Biochemist: An arginine on a strand of our target, a PadR family transcriptional regulator from Eubacteriales, faces a run of aspartates on a nanobody binder.

The target sequence: MDNQLKRGLLDICVLAAIKPEPSYGYKIIKDVKPYITISESTLYPILRRLEDSGSLNVNSVEHNGRLRKYYEITNSGHKRLVDFTEEWREIMAIYEFVTKEVGTSQASSAETGTGEAETGTGEAGTNEAEATQAEIKEGETNE

The starting nanobody: EVQLVESGGGVVQPGGSLRLSCVASRIISGINNMAWYRQTPGNQRDWLATIDDDGITVYADSVKGRFTVSRDNAKNTVYLQMNSLRPEDTALYYCRDSDGDYWGQGTLVTVSS

Here is the predicted structure of the unmutated complex.
């Protein structure tokens, strides 16, 4: 997964963790852990970025000499969550299309109606050869 | 698995007070982060207040100054003291274990004359 895309998904996960009620650093890490692993060194830059964009507010609360920063989602932060779910529907549609095509190697014409059937010769087997040619490009450009 | 039971709901006149209790059972190491929510028909549950394991409290603006959350760790119990009740406070009130995402069954509060 691209690092920039991953950072955007982490921002959404942190917002989702504080959407039901205000929360704090350690609890946010614990709550998101079933879905994605975040270290403290990763979390606090996210929280700062979200505060700077107006997606959350920070309140410091003191009790028995201890200070705890609570992070509370704003209306703008809530809108980011809603917008993400709407964009996700588009991603899901693309995913479903891709999953269908990946599962259709050597597929008969019955799945596609009339004439979208892949032939059993060469294309399924040689697609890895084309991936190998892309590998040469990818290995030199993406490292 | 944590089990939460709310009690103390009832009918009260505007301006009155009620104290809700939430008793947690089947706990290995005591109650942790606890919260109160309420729900009116056709709406999502609204967060009201949180009390964490250090006793730090945070309140929604709609109840700040009127509601007070407290805890008694020896009894595995969380309380919600509700003062200056208004008709719009009529709702089903839920206790939540925010760490394990466990909910109680709710206790009904009705504020009417």
């Amino acid at each position: 997964m691209d690092n920039q895309l991953k950072r955007g998904l982490l921002d959404i996960c942190v917002l989702a963790a504080i959407k039901p009620e205000p929360s704090y650093g350690y609890k946010i890490i614990k709550d998101v852990k079933p879905y994605i692993t975040i270290s403290e060194s990763t979390l606090y830059p996210i929280l700062r970025r979200l505060e700077d964009s107006g997606s959350l507010n920070v309140n410091s609360v003191e009790h028995n000499g201890r200070l705890r920063k609570y992070y509370e989602i704003t209306n703008s932060g809530h809108k980011r969550l809603v917008d993400f779910t709407e964009e996700w529907r588009e991603i899901m549609a693309i995913y479903e299309f891709v999953t269908k095509e990946v599962g259709t190697s050597q597929a008969s014409s019955a799945e596609t109606g009339t004439g979208e059937a892949e032939t059993g010769t060469g294309e399924a087997g040689t697609n890895e050869a084309e991936a190998t040619q892309a590998e040469i490009k990818e290995g030199e450009t993406n490292e | 698995e944590v089990q939460l039971v709310e009690s103390g709901g009832g009918v009260v006149q505007p301006g009155g007070s009620l104290r809700l209790s939430c008793v947690a059972s089947r706990i290995i190491s005591g109650i942790n982060n606890m919260a109160w929510y309420r729900q009116t028909p056709g709406n999502q549950r609204d967060w009201l207040a949180t009390i964490d394991d250090d006793g730090i409290t945070v309140y929604a603006d709609s109840v700040k100054g009127r509601f007070t959350v407290s805890r008694d760790n020896a009894k595995n119990t969380v309380y919600l003291q509700m003062n200056s009740l208004r008709p719009e406070d009529t709702a089903l009130y839920y206790c939540r274990d925010s760490d394990g995402d466990y909910w109680g069954q709710g206790t009904l509060v009705t504020v009417s004359s």

Structural biologist: That is target Arg68, facing binder Asp52, Asp53 and Asp54 in CDR2. Nearby, target Glu21 sits in a loop that meets the binder's framework, CDR2 and CDR3. Numbering is sequential along each chain rather than by antibody convention. Every structure and binding effect we discuss is computed, not measured.

Biochemist: What does the replacement D54K do?

Structural biologist: Asp54 forms a salt bridge with target Arg68 and a backbone hydrogen bond with His63. Predicted affinity falls sharply, and no reliable complex emerges. Lysine probably repels the target's arginines.

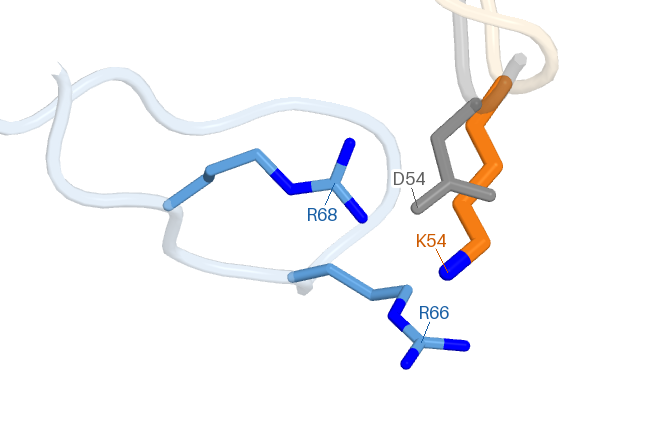
D54K overlaid on the earlier complex near Arg66 and Arg68, with the old side chain gray, the new one orange and target residues blue. Dashes in these pictures mark polar contacts in a single prediction; the text goes by what most predictions agree on, which may be fewer bonds.

Biochemist: And D52L/D99E?

Structural biologist: Asp52 pairs with target Arg68 and hydrogen-bonds to Tyr70; Asp99, in CDR3, pairs with target Lys27 but lies near the like-charged Asp31. Predicted binding is far weaker, with no dependable placement. Leucine cannot make Asp52's polar bonds, though either replacement could be responsible.

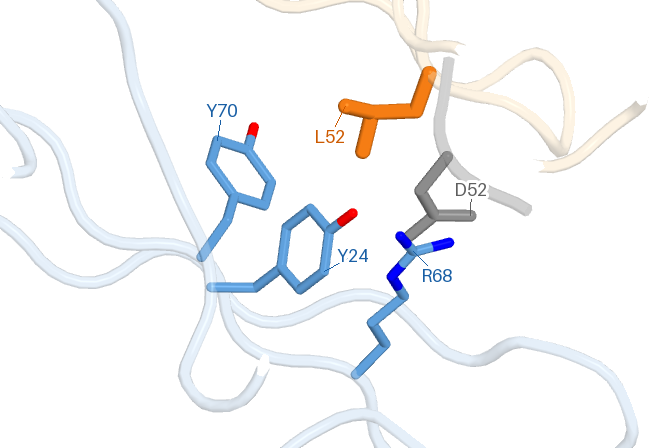
D52L beside target Tyr24, Arg68 and Tyr70.

Biochemist: What about D54K/G100Y?

Structural biologist: Asp54 engages target His63 and Arg68, while Gly100 in CDR3 has no consistent partner. The mutant underperforms badly in silico, and its docking is uncertain. Lysine alone suffices for such a loss.

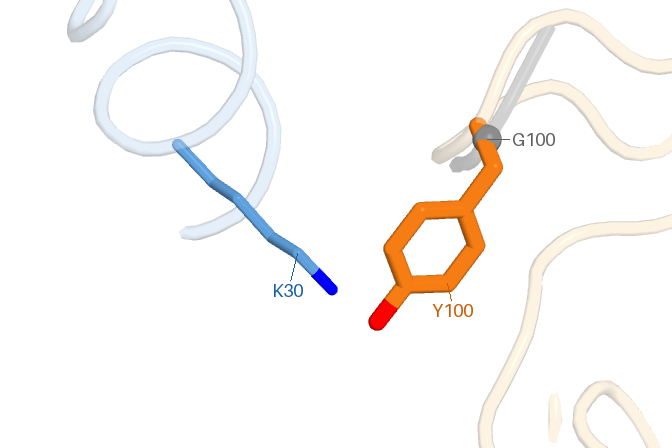
G100Y overlaid on the earlier complex near target Lys30.

Biochemist: And D54K/T57L?

Structural biologist: Alongside Asp54's bonds to target His63 and Arg68, this alters CDR2's Thr57, which just grazes target Val61. The predicted loss is large, without a trustworthy complex. Lys54 probably dominates, so we learn little about leucine.

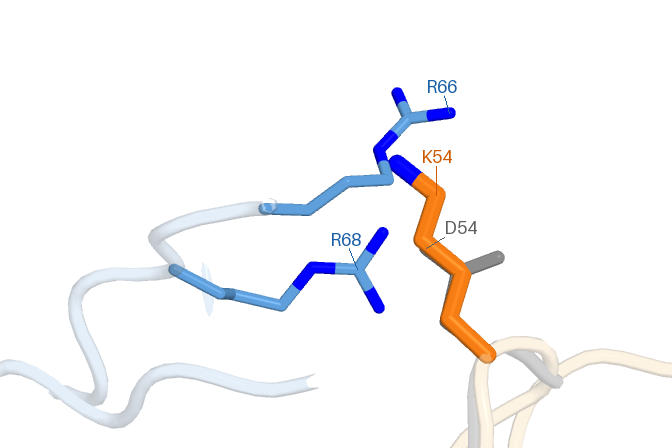
D54K overlaid on the earlier complex beside target Arg66 and Arg68.

Biochemist: How does G100Y fare alone?

Structural biologist: Gly100 makes no lasting contact, and predicted affinity is essentially unchanged. Tyrosine only brushes target Lys30, apparently too lightly to matter, while binder Asp99 is no longer close to target Asp31. The starting design remains the current lead.

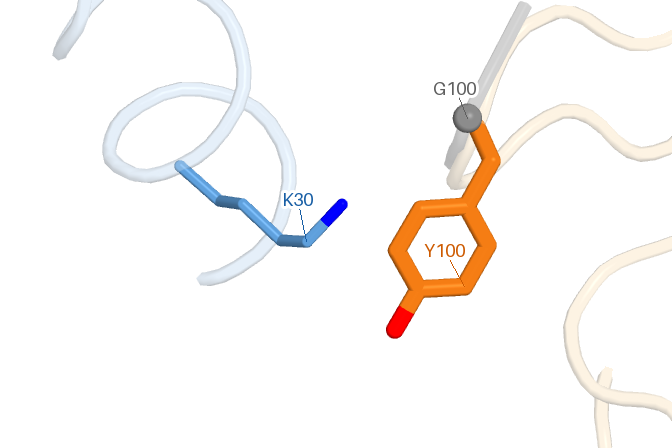
G100Y near target Lys30.

Biochemist: What happens with N33R in CDR1?

Structural biologist: Asn33 hydrogen-bonds to target Tyr24 and rests against Lys27. The replacement is expected to reduce affinity, and leaves the binding arrangement unclear. A long, positive side chain may fit poorly near target Lys27 and Arg68.

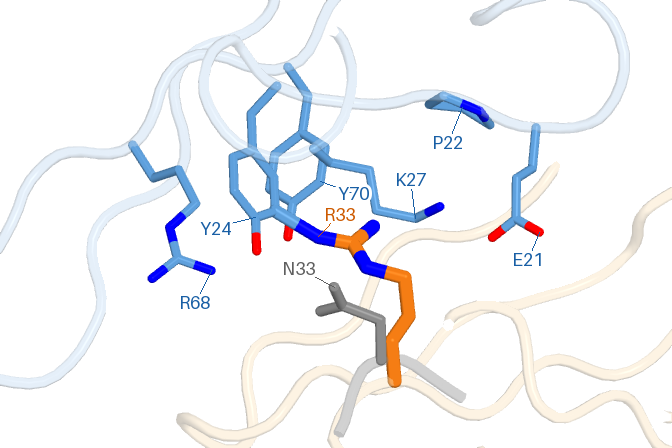
N33R among target Glu21, Pro22, Tyr24, Lys27, Arg68 and Tyr70.

Biochemist: And T57V/S98G?

Structural biologist: Thr57 skims target Val61; Ser98, in CDR3, hydrogen-bonds to target Glu21 and makes a backbone hydrogen bond with Lys27. Predicted affinity falls steeply, with no settled complex. Losing the hydroxyl and loosening the loop could explain it, but the replacements aren't separated.

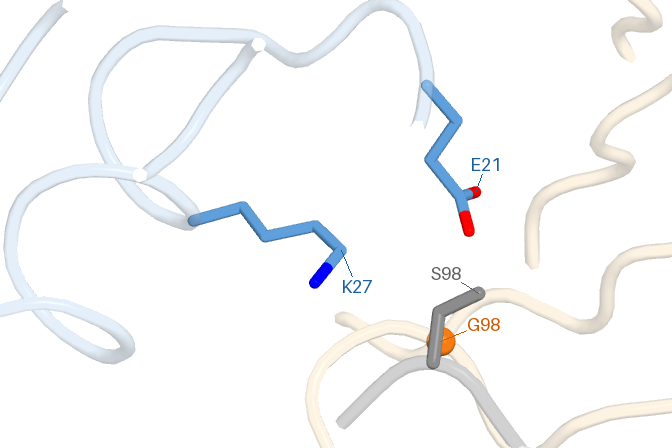
S98G overlaid on the earlier complex near target Glu21 and Lys27.

Biochemist: What about T57L by itself?

Structural biologist: Thr57 has only that glancing contact with target Val61. The predicted gain is large, making this the current lead. Leucine has no regular target partner, but binder Asp52 now leans on target Tyr70, and binder Asp53 hydrogen-bonds to target Tyr24. Binder Asp99 loses both its Lys27 salt bridge and its proximity to Asp31. Leucine may act indirectly by settling CDR2.

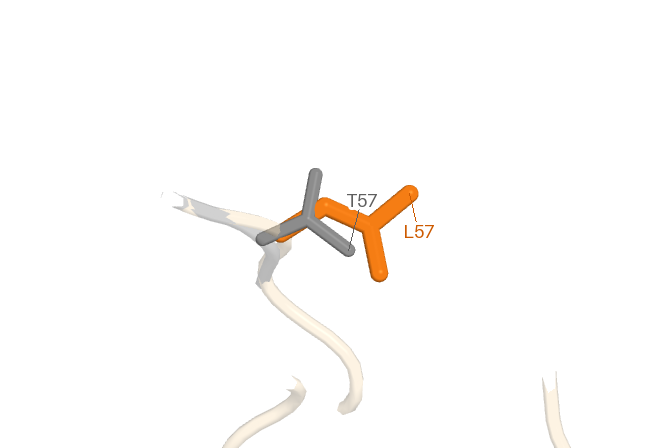
T57L, with no target residue close enough to draw.

Biochemist: With Leu57 in place, what does D54K/G100Y do?

Structural biologist: Here Asp54 forms salt bridges with target Arg66 and Arg68, and Gly100 remains unengaged. Predicted binding is much weaker, and the binder cannot be placed reliably. Charge repulsion at Lys54 is again the likely cause.

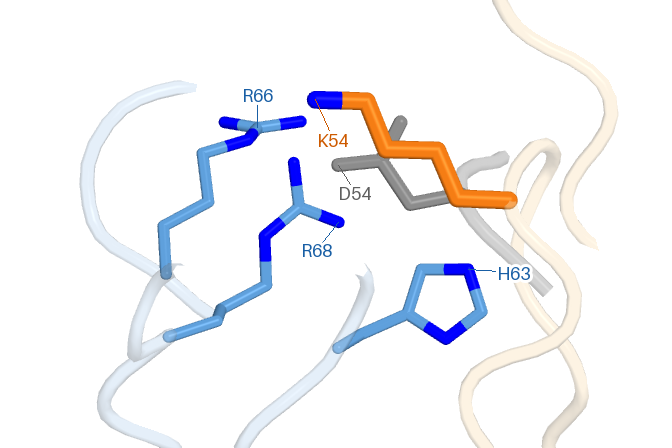
D54K overlaid on the earlier complex near target His63, Arg66 and Arg68.

Biochemist: And V58L?

Structural biologist: Val58 in CDR2 lies against target Tyr70. The mutant outperforms in silico and becomes the current lead, carrying T57L/V58L. Leucine keeps that contact, though binder Thr50 loses its hydrogen bond to target Glu21. The longer nonpolar side chain may cover the ring better.

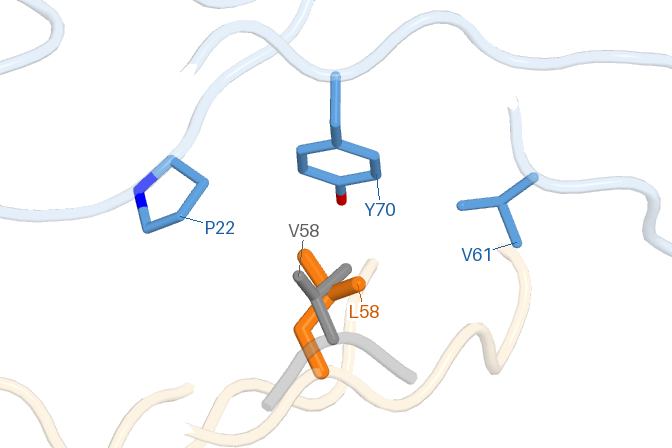
V58L beside target Pro22, Val61 and Tyr70.

Biochemist: What follows from D52G?

Structural biologist: Asp52 pairs with target Arg68 and both hydrogen-bonds to and rests on Tyr70. Predicted affinity falls dramatically. The binder docks differently, with glycine merely skimming target Tyr26, which suggests that the aspartate anchors its orientation.

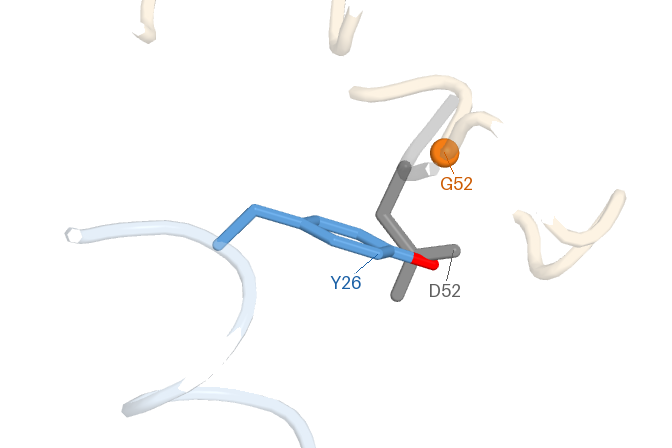
D52G near target Tyr26, with the old binder overlaid on the new arrangement.

Biochemist: And S98D?

Structural biologist: Ser98 makes its hydrogen bonds with target Glu21 and Lys27. This replacement is expected to reduce affinity greatly, and yields no credible complex. Aspartate probably repels Glu21, to which serine can donate a hydrogen bond.

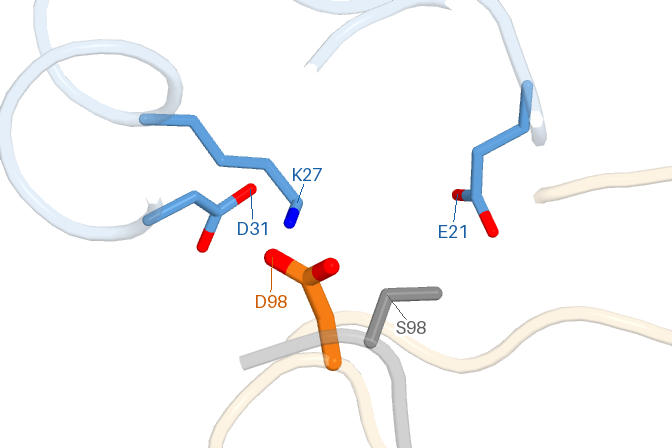
S98D overlaid on the earlier complex near target Glu21, Lys27 and Asp31.

Biochemist: How about D53S?

Structural biologist: Asp53 hydrogen-bonds to target Tyr24 and pairs with Arg68. Predicted binding is weaker. Serine hardly reaches either, presumably because it is short and uncharged, and a new contact between binder Tyr37 and target Pro20 doesn't compensate.

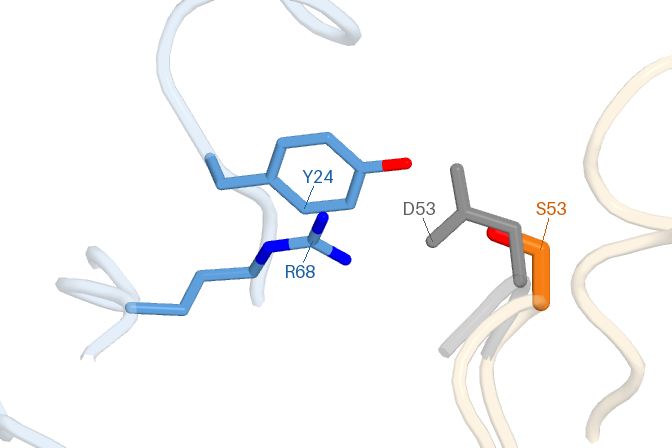
D53S beside target Tyr24 and Arg68.

Biochemist: What does G55Y do?

Structural biologist: Gly55, in CDR2, lightly touches target His63. There is a large predicted loss. Tyrosine settles against His63 and binder Leu58 reaches target Pro22, but binder Asn33 leaves target Lys27, and binder Asp53 loses its bond to target Tyr24. The loop may need glycine's small size or backbone freedom.

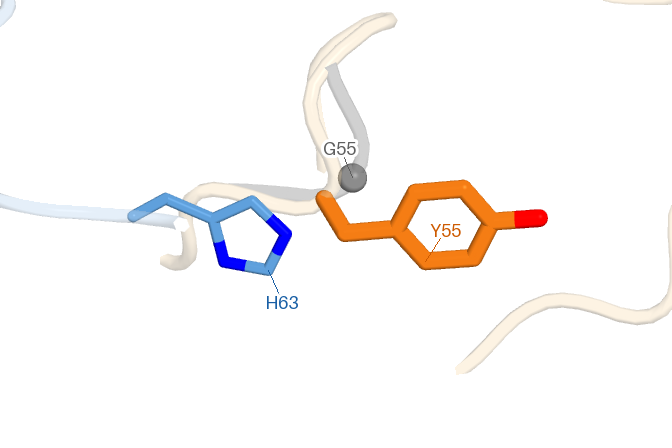
G55Y beside target His63.

Biochemist: And D52E/G55T?

Structural biologist: Asp52 holds target Arg68 and Tyr70, while Gly55 grazes His63. The mutant underperforms severely in silico, with no convincing placement. Glutamate keeps the charge but may be too long, and threonine may strain the loop; either could be the cause.

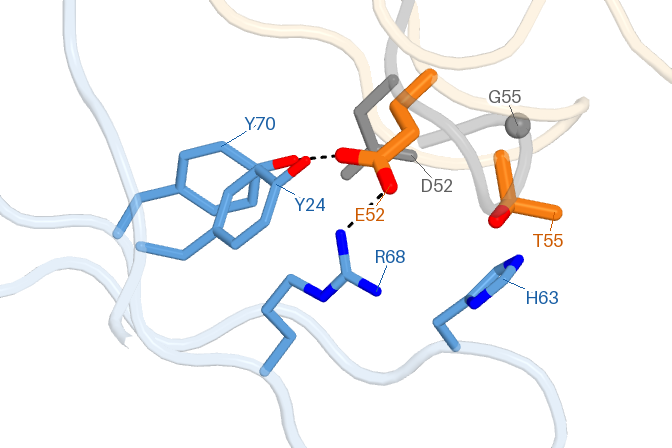
D52E/G55T near target Tyr24, His63, Arg68 and Tyr70.

Biochemist: What about A35N in CDR1?

Structural biologist: Ala35 makes only faint contact with target Glu21. Predicted affinity falls. Asparagine hydrogen-bonds to and presses against Glu21, and the binder shifts, bringing its Leu58 onto target Pro22 and giving its Ser98 a further bond to target Lys27. These added contacts don't explain the loss, though the shift might.

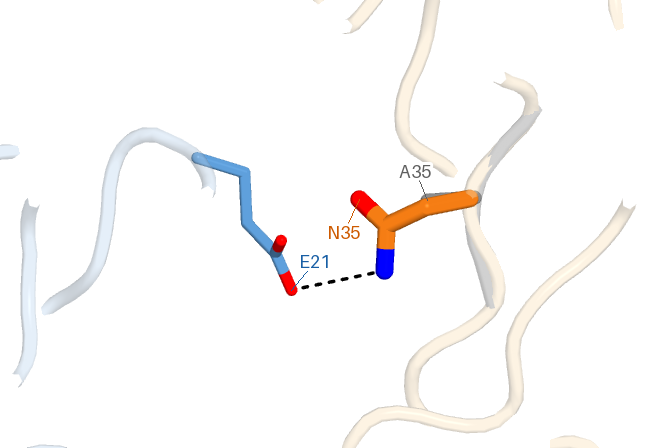
A35N near target Glu21, with the old binder overlaid on the new arrangement.

Biochemist: And D54Y/G100Y?

Structural biologist: Asp54 has its backbone hydrogen bond with target His63 and its Arg68 salt bridge; Gly100 has no stable partner. Predicted affinity rises, so this becomes the current lead. The binder shifts, laying Tyr54 against target Arg66 and Arg68, while Tyr100 brushes target Lys30. Binder Asp99 gains a backbone hydrogen bond with Lys30, but the Asn33 contact with target Lys27 and the Asp53 bond to target Tyr24 disappear.

Aromatic rings can stack favorably on arginine, and G100Y alone was neutral earlier, so Tyr54 is a plausible contributor. It isn't tested alone, however, so the gain belongs to the pair.

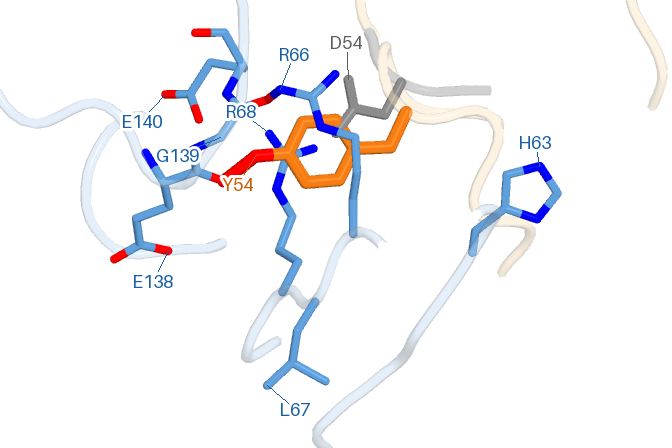
D54Y near target residues including His63, Arg66, Leu67 and Arg68.

Biochemist: Which design is best overall?

Structural biologist: The one carrying D54Y/T57L/V58L/G100Y. Its predicted binding is far stronger than the starting design's, and its interface is modelled with confidence.

Its sequence: EVQLVESGGGVVQPGGSLRLSCVASRIISGINNMAWYRQTPGNQRDWLATIDDYGILLYADSVKGRFTVSRDNAKNTVYLQMNSLRPEDTALYYCRDSDYDYWGQGTLVTVSS

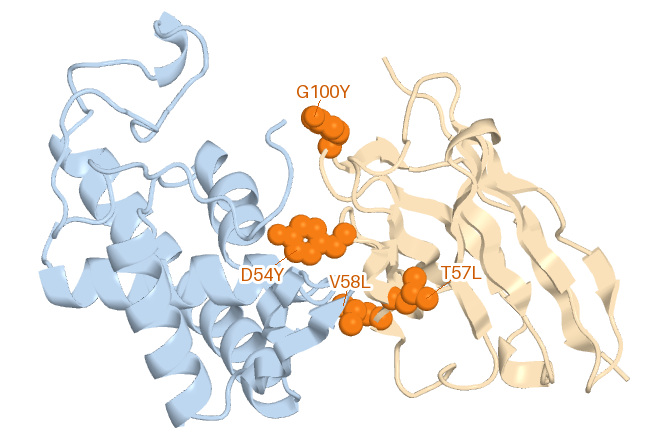
The final complex, with the target pale blue, the binder pale orange and side chains that differ from the start as orange spheres.

Biochemist: So what does this target want from a binder?

Structural biologist: The predictions favor aspartates at binder positions 52 and 53 facing target Arg68, with Asp52 also bonding to Tyr70. Position 54 need not be acidic: tyrosine, accompanied by Tyr100, suits the neighboring arginines. Nonpolar Ile56 and Leu58 cover target Tyr70, with Ile56 also reaching Val61, His63 and Arg68, and Leu57 seems to help indirectly.

Around target Glu21, the models place hydrogen-bond donors at binder Tyr37 and Ser98, a positive charge at Arg96, and the ring of Trp47, which also covers target Pro22. Binder Asn33 supplies a neutral partner for target Tyr24.

The predictions disfavor positive side chains at binder positions 33 and 54, an acid at 98, stripping the carboxylate from 52 or 53, and added bulk at Ala35 or Gly55, even when it creates new contacts.